Nanobody design against a ubiquinol-cytochrome c reductase iron-sulfur subunit

The target was the ubiquinol-cytochrome c reductase iron-sulfur subunit from Streptomycetaceae, possibly a single domain of it.

Target sequence: MAAPGSGDPVYLQQPEEGRYTALSGVCTHSGCTVNPPEDGRFVCPCHNSCFDAATGAVLQGPATKALARFGITRTGDQLHLGTETA

Starting nanobody, numbered sequentially along the chain: QVQLVESGGGLVQAGGSLRLSCAASGSISKIYQIGWYRQAPGKQRELVAAIYSGGIFIYADSVKGRFTLSRDNAKNTVYLQMNSLKPEDTAVYYCNVQYDRAYWGQGTQVTVSS

Predicted structure:
């Protein structure tokens, strides 16, 4: 069975006007889905790891790796999701 | 608390079209994201198209120009119009709502024959 959930859900963020980031909602500690962001942070409900909503960087363990990031390109007023960029 | 019902899948020849619907029930007035993901055999589930809060649409590069997501707020329903279908679009398509957590539909099979 393929490893489900890697990279899904995807959370779209706009940390600055006109700049978008797409981050995986899969917590890097245990694979739980982090909640949608509040106050600039994602919080994983399983063990309370916290991640920066703009960058995906770890703010609070037990997770030690940042959320995966995906490429984004813009065509007119639509965004297009590419592959994981690290 | 949120229930999702997908419909519209089926078998279609390459070049054909299908329209998927996802009707949501429950409290979805303040959703973060609503859209569609798909999972082909042996692959990870991937985003196809979604509407995020603020009205931003995002599409996977692989469906660019062929799929169109739309929403009927009065019916709490999203639609995915899939045109110019290819065999590689064969997958189970899942409706997804991100509200206070992730909610997933049961999935609807789309099969595109050559």
């Amino acid at each position: 069975m393929a490893a489900p959930g890697s990279g899904d859900p995807v959370y779209l963020q706009q940390p600055e006007e006109g700049r978008y980031t797409a981050l995986s909602g899969v917590c890097t500690h245990s694979g739980c889905t982090v909640n949608p962001p509040e106050d600039g942070r994602f919080v994983c409900p399983c063990h309370n790891s916290c991640f920066d909503a703009a960058t995906g960087a770890v703010l609070q363990g037990p997770a030690t790796k940042a959320l995966a990031r995906f490429g984004i390109t813009r065509t007119g007023d639509q965004l297009h999701l590419g592959t994981e960029t690290a | 608390q949120v229930q999702l019902v997908e419909s519209g899948g089926g078998l279609v020849q390459a070049g054909g079209s299908l329209r998927l619907s996802c009707a949501a029930s429950g409290s979805i007035s303040k959703i973060y994201q609503i859209g569609w993901y798909r999972q082909a055999p042996g692959k990870q589930r991937e985003l196809v198209a979604a509407i995020y809060s603020g009205g931003i649409f995002i599409y996977a590069d692989s469906v660019k120009g062929r799929f169109t997501l739309s929403r009927d707020n009065a019916k709490n329903t999203v639609y995915l119009q899939m045109n110019s279908l290819k065999p590689e679009d064969t997958a189970v398509y899942y409706c997804n709502v991100q509200y206070d957590r992730a909610y997933w539909g049961q999935g609807t099979q789309v099969t595109v024959s050559s």

All structures and binding effects described here were predicted by computation, not measured.

Following Ile58Leu, the binder was predicted to bind the target more strongly. In the binder's CDR2 loop, Ile58 had rested against Leu79 and Leu81 on a target strand. Leu58 kept those contacts and also reached the target's His80. Leucine branches one carbon farther from the backbone than isoleucine, which probably suited the shape of this hydrophobic patch. The variant became the parent, the design on which further edits were made.

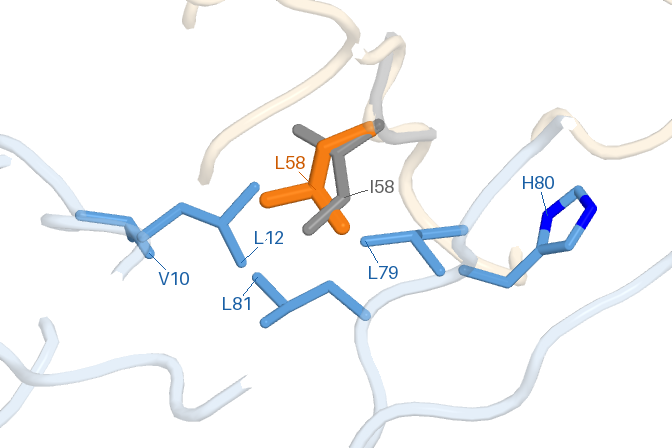
Ile58Leu beside target Leu79, His80 and Leu81, with the old side chain in gray, the new one in orange and target residues in blue. These views use one predicted model apiece and draw its polar contacts as dashes; the discussion ignores those that don't recur across predictions.

Tyr52Phe and Asp100Leu were examined together, and predicted binding was greatly diminished. Tyr52, in CDR2, had hydrogen-bonded to the backbone of target Val10 and leaned on target Leu12, while Asp100, in CDR3, only grazed the target's Asn35 and Pro36. The variant could not be placed reliably on the target. Phenylalanine lacks tyrosine's hydroxyl and leucine replaced a charge with a nonpolar group, but neither edit could be singled out. The parent was kept.

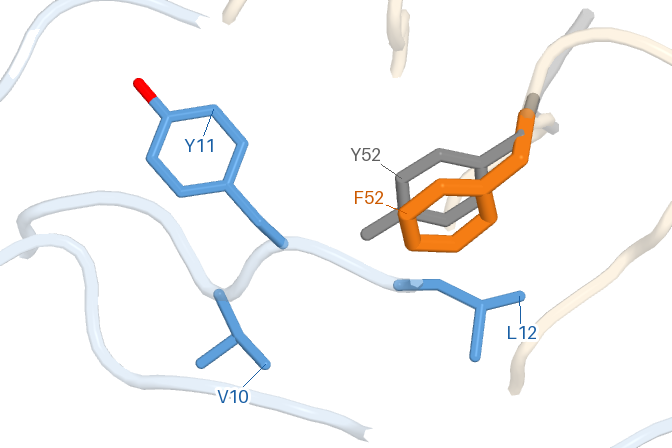
Tyr52Phe near target Val10, Tyr11 and Leu12.

With Tyr52Thr and Phe57Leu, modelled binding was enhanced. The smaller Thr52 still touched target Leu12 but gave up the hydrogen bond to Val10, so that bond was dispensable. Leu57, also in CDR2, retained its backbone hydrogen bond with target Leu79. In CDR1, the binder's Gln33 now bonded to the backbone of Val10 and Leu12, while the binder's Tyr32 and Gln98 lost their own bonds to that stretch. Removing the ring at 52 may have let Gln33 reach the strand, though the edits were not separated. Both passed into the new parent.

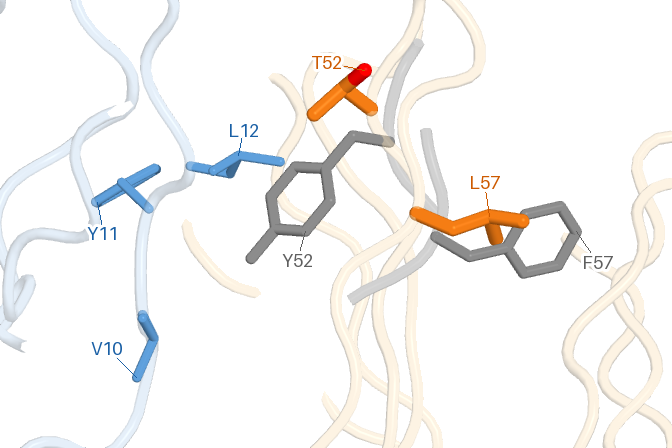
Tyr52Thr, from the variant also carrying Phe57Leu, near target Val10, Tyr11 and Leu12.

Following Ile56Val and Gln98Leu, the binder was expected to bind more strongly. Val56, in CDR2, met the same target residues as the isoleucine had: Leu12, Tyr20 and Leu79. In CDR3, Leu98 stayed against target Pro9 and Tyr11 but lacked the glutamine's hydrogen bond to Tyr11. A nonpolar side chain plausibly suits those rings, although the gain belonged to the pair. Both edits were carried forward into the parent.

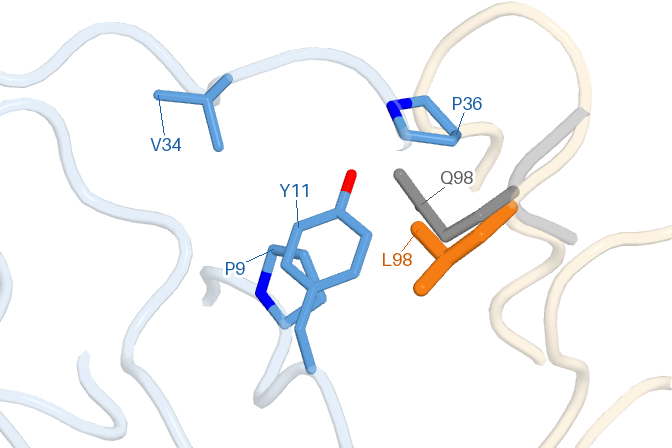
Gln98Leu beside target Pro9, Tyr11, Val34 and Pro36.

Asp100Ser was examined alone, and predicted binding was essentially unaffected. Like the aspartate, the serine only brushed target Asn35 and Pro36. The negative charge therefore seemed to matter little at this edge of the interface. The edit was not retained.

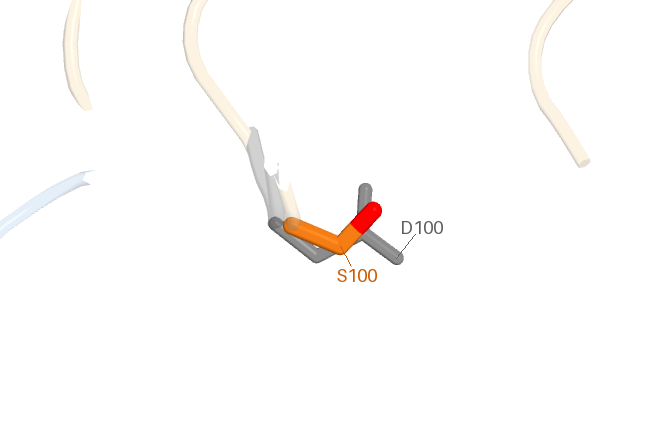
Asp100Ser, with no target residue close enough to be drawn.

With Tyr99Ala and Ala102Pro, both in CDR3, modelled binding was roughly preserved. Position 99 hardly met target Pro36 with either side chain. Ala102 had skimmed target Pro9 and Thr33, and Pro102 settled against Thr33. In the binder's framework, Tyr37 and Arg45 gained contacts in the target's Ser6–Gly7 loop, while Gln44 left Ser6 and Trp104 left Asp8. This exchange brought no evident benefit, and the parent stayed.

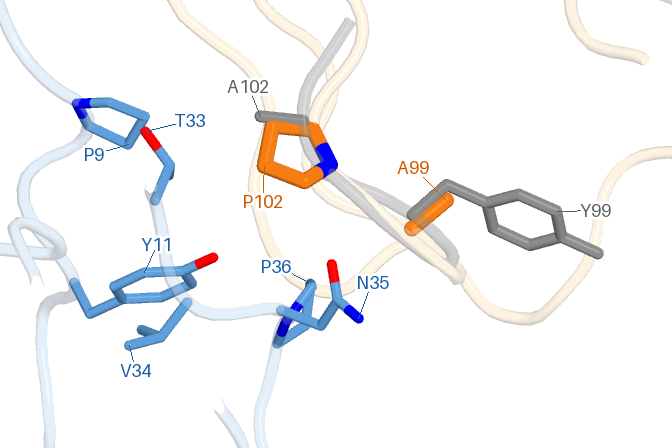
Ala102Pro and Tyr99Ala near target Pro9, Tyr11, Thr33 and Pro36.

Following Asp100Ser and Ala102Pro, the binder was predicted to bind about as strongly as before. Ser100 remained peripheral, and Pro102 lay against target Pro9 and Thr33. Much the same framework exchange recurred, with the binder's Tyr37 also leaving Pro9. The compact proline ring apparently fitted here without adding much. Neither edit was kept.

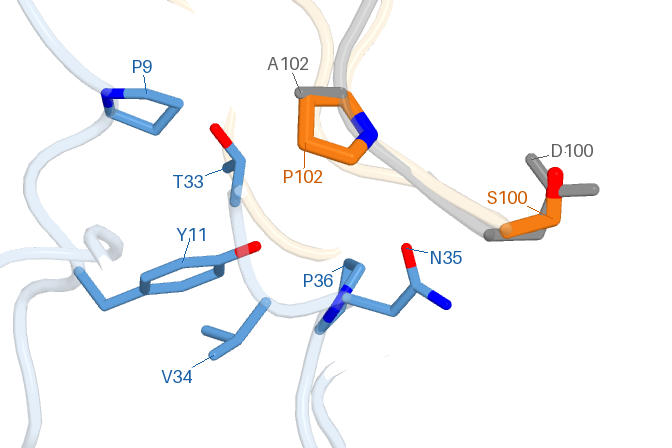
Ala102Pro and Asp100Ser near target Pro9, Thr33, Asn35 and Pro36.

Tyr99Ala was examined by itself, and computed binding was largely unaffected. The tyrosine had scarcely reached target Pro36, so removing its ring presumably cost little. The framework contacts shifted again, this time without Pro102, and the binder's Val56 drew away from target Leu79. The parent was unchanged.

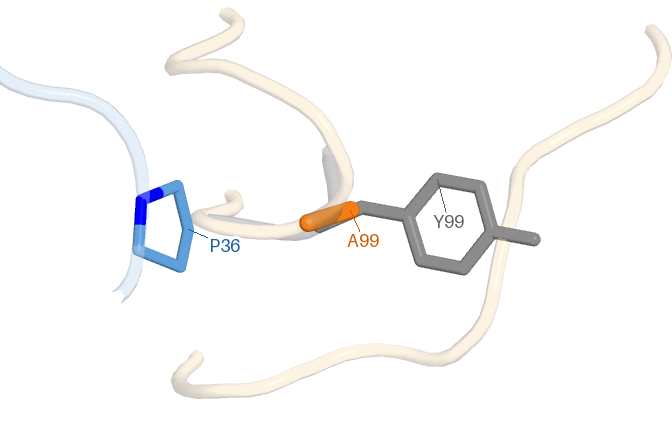
Tyr99Ala near target Pro36.

With Tyr99Arg, predicted binding was about preserved. Arginine also made only glancing contact with target Pro36, and the binder's Gln44 lost touch with target Ser6. Aromatic, small and positively charged side chains had now fared alike at 99, suggesting that the position contributed little. The edit was set aside.

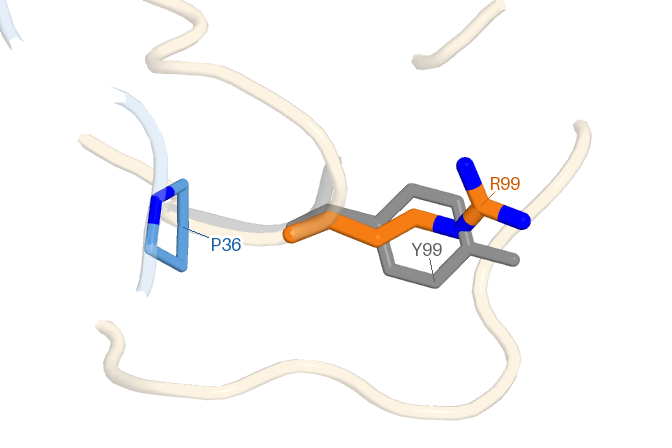
Tyr99Arg near target Pro36.

Following Leu58Phe, the binder was predicted to bind far more weakly. In the parent, Leu58 lay against target Leu12, Leu79, His80 and Leu81. The phenyl ring kept Leu12 and Leu79 but exchanged His80 and Leu81 for Tyr20 and Ile72, and the binder's Val56 lost Leu12. The ring was probably too bulky to sit where leucine had, so being hydrophobic was not enough. The parent kept Leu58.

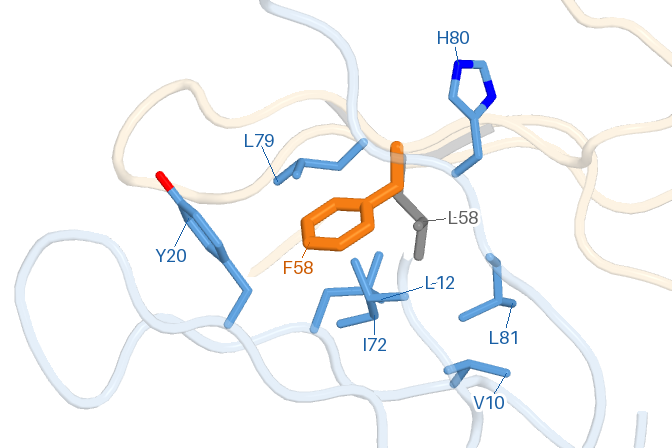
Leu58Phe among target Leu12, Tyr20, Ile72, Leu79, His80 and Leu81.

Leu57Ile and Tyr59Pro were examined together, and modelled binding was sharply diminished. These CDR2 positions had paired backbone to backbone with the target strand, 57 with Leu79 and 59 with Leu79 and Leu81. In the variant both lost their bonds to Leu79, while the bond to Leu81 survived. The tyrosine's contacts with target Gln78 and His80 also vanished. Proline has no backbone NH to donate, making it the likelier cause, though Ile57 was not tested alone. Both edits were dropped.

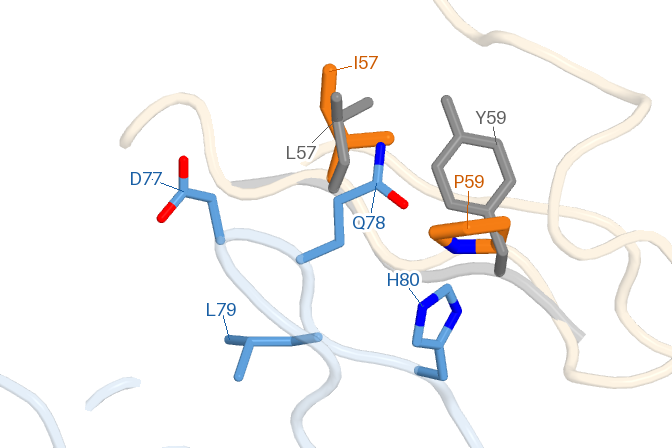
Tyr59Pro and Leu57Ile beside target Asp77, Gln78, Leu79 and His80.

With Gln33Val and Val56Trp, predicted binding was severely diminished, and no dependable arrangement of the complex emerged. Valine's side chain could not replace Gln33's hydrogen bonds to the backbone of target Val10 and Leu12. Tryptophan may also have overfilled the space Val56 occupied among target Leu12, Tyr20 and Leu79. Either edit could have been responsible, and the parent stood.

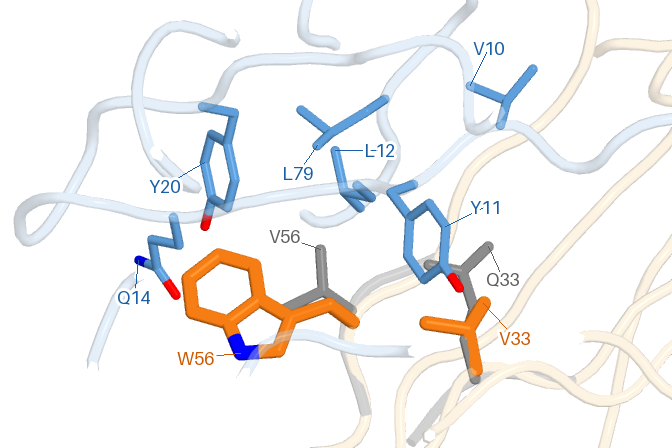
Val56Trp and Gln33Val laid onto the parent's pose, near target Val10, Leu12, Tyr20 and Leu79.

Following Val56Pro and Leu58Pro, the binder was expected to bind much more weakly. Both original side chains had pressed against target Leu12 and Leu79, and the variant found no convincing position on the target. Prolines on either side of Leu57 plausibly distorted the backbone pairing as well as removing hydrophobic reach. Neither was carried forward.

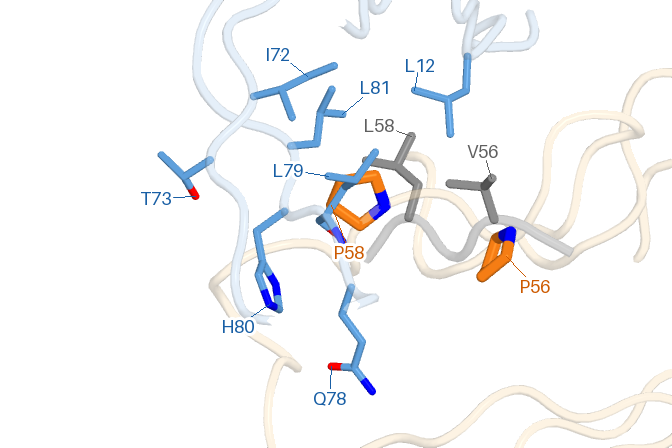
Leu58Pro and Val56Pro laid onto the parent's pose, near target Leu12, Leu79, His80 and Leu81.

Leu57Asn was examined, and predicted binding was essentially unaffected. Asn57 made the same backbone hydrogen bond with target Leu79 as leucine and phenylalanine had. That a polar residue served about equally well suggested that this position worked mainly through its backbone. The parent kept Leu57.

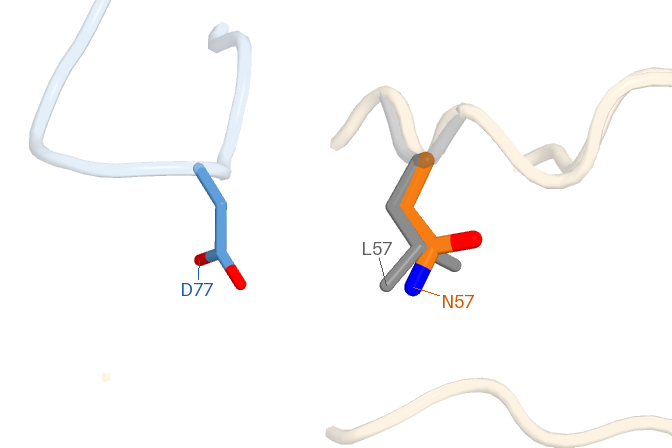
Leu57Asn near target Asp77.

With Leu58Thr, modelled binding was diminished. Threonine still touched target Leu12, Leu79, His80 and Leu81, but the binder's Val56 lost Leu12 and Leu79, and its Tyr32 lost a hydrogen bond to target Gln13. A shorter, partly polar side chain probably filled the hydrophobic patch less well, even with the same neighbors. The edit was discarded.

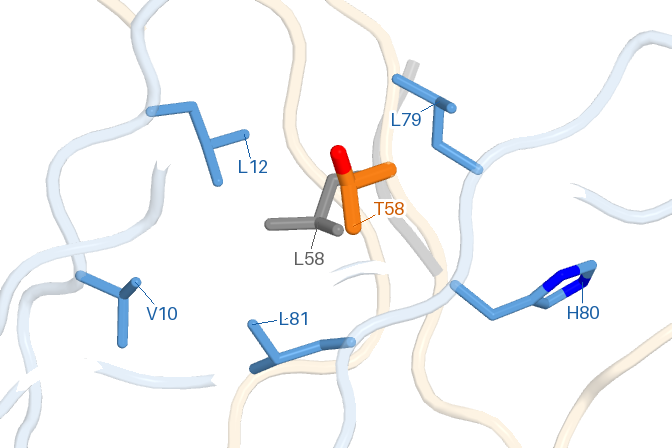
Leu58Thr beside target Leu12, Leu79, His80 and Leu81.

Following Val56Thr and Asp100Ser, the binder was predicted to bind about as strongly as the parent. Threonine is close to valine in shape and kept the contacts with target Leu12, Tyr20 and Leu79, while Ser100 again stayed at the margin. Position 56 thus seemed to accept a hydroxyl on a small branched side chain. The parent did not change.

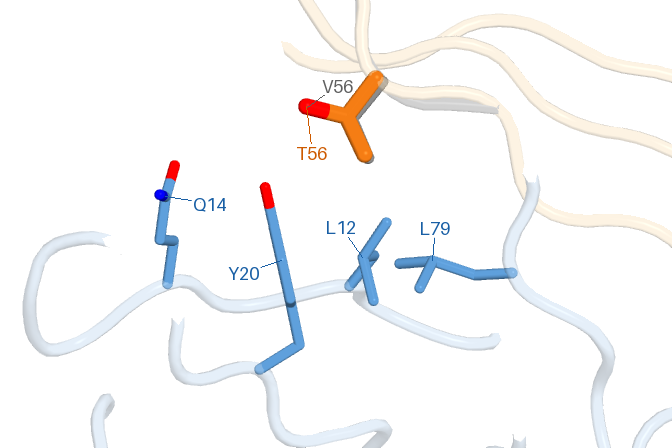
Val56Thr beside target Leu12, Gln14, Tyr20 and Leu79.

Tyr32Ala and Leu58Ile were examined together, and computed binding was diminished. Tyr32 had lain against target Tyr11, Pro36 and Pro37 and hydrogen-bonded to Gln13, whereas alanine made no lasting contact. Ile58 touched the same residues as leucine, but had been the less favored of the two earlier. Both edits may therefore have contributed, and neither was kept.

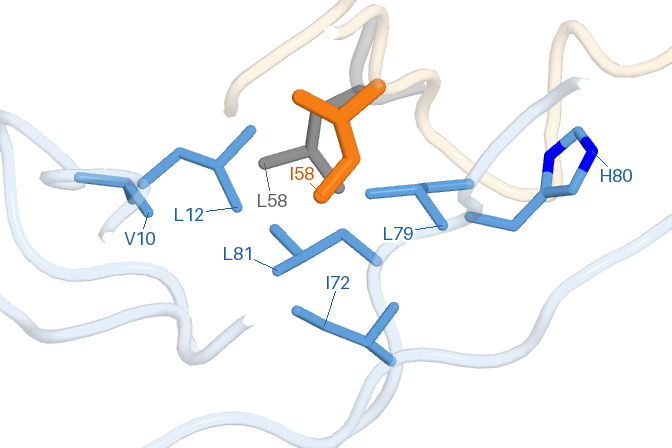
Leu58Ile among target Leu12, Leu79, His80 and Leu81.

With Ala102Tyr, predicted binding was greatly diminished. The tyrosine pressed against target Pro9, Tyr11 and Thr33, where alanine had made little contact. Meanwhile the binder's Leu98 lost Pro9, Trp104 lost Asp8 and Gln44 lost Ser6. Since the smaller proline had been tolerated, the large ring probably crowded its neighbors off the target. The parent kept Ala102.

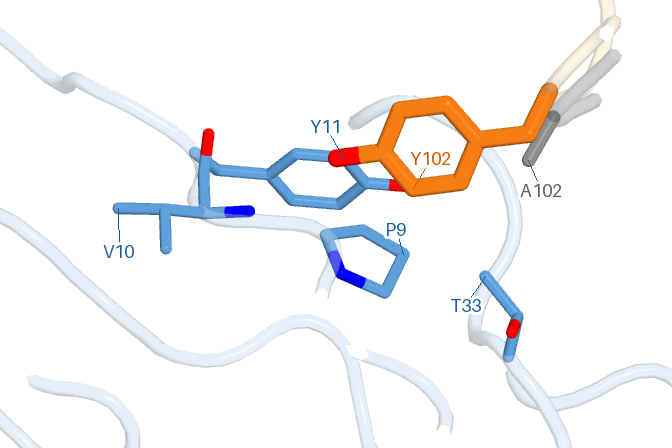
Ala102Tyr beside target Pro9, Val10, Tyr11 and Thr33.

Following Leu58Tyr and Tyr59Ala, the binder was predicted to bind far more weakly. Like phenylalanine, Tyr58 kept target Leu12 and Leu79 but lost His80 and Leu81. Ala59 only skimmed Gln78, Leu79 and His80, and its backbone hydrogen bonds were gone. Alanine can form such bonds, so the ring at 58 may have pushed the strands apart, although losing Tyr59's side chain could also have mattered. The parent was retained.

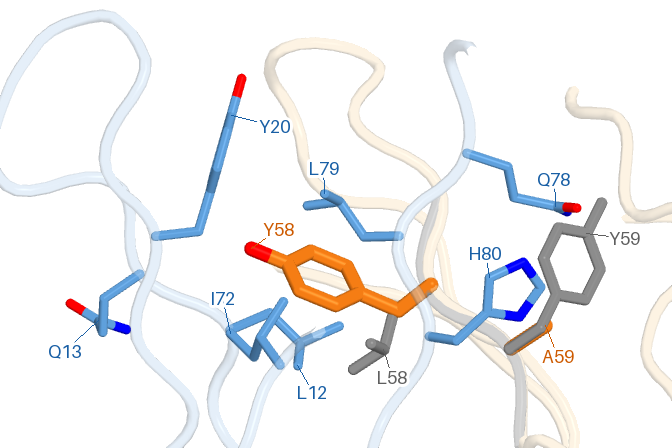
Leu58Tyr and Tyr59Ala near target Leu12, Gln78, Leu79 and His80.

The best design overall was thus the parent carrying Tyr52Thr, Ile56Val, Phe57Leu, Ile58Leu and Gln98Leu. It was predicted to bind far more strongly than the starting nanobody, with a confidently modelled interface.

Final sequence: QVQLVESGGGLVQAGGSLRLSCAASGSISKIYQIGWYRQAPGKQRELVAAITSGGVLLYADSVKGRFTLSRDNAKNTVYLQMNSLKPEDTAVYYCNVLYDRAYWGQGTQVTVSS

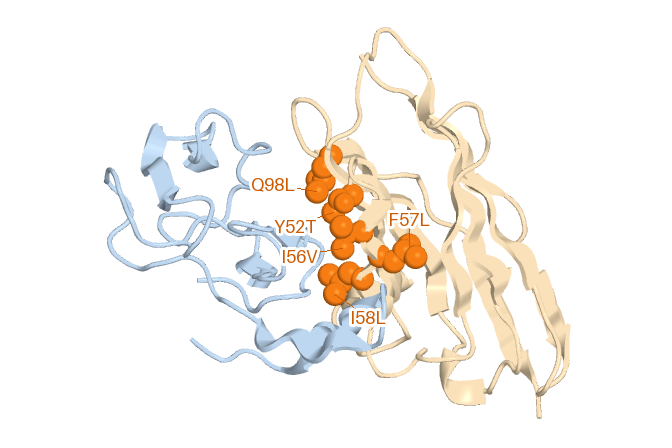
The whole final complex, with the target in pale blue, the binder in pale orange and side chains that differ from the start as orange spheres.

The predictions favored a binder whose CDR2 backbone paired with the target strand at Leu79 and Leu81, through binder positions 57 and 59. Position 57 accepted leucine or asparagine, and Tyr59 also covered target Gln78 and His80. The clearest preference was for leucine at 58, against the hydrophobic patch formed by target Leu12, Leu79 and Leu81. Beside it, a small branched residue, valine or threonine, suited 56.

Along the target's Val10–Gln13 strand, the favored design offered hydrogen bonds from Tyr32, Gln33 and framework Tyr37, with a small threonine at 52 and nonpolar Leu98 against target Pro9 and Tyr11. None of these was varied alone, so their individual roles were less certain. Position 99 was permissive, and 100 accepted aspartate or serine. The predictions argued against aromatic rings at 58 and 102 and against threonine at 58. On the weaker evidence of paired edits, they also disfavored prolines in the stretch from 56 to 59, tryptophan at 56, and removing the hydrogen-bonding side chains at 32 and 33.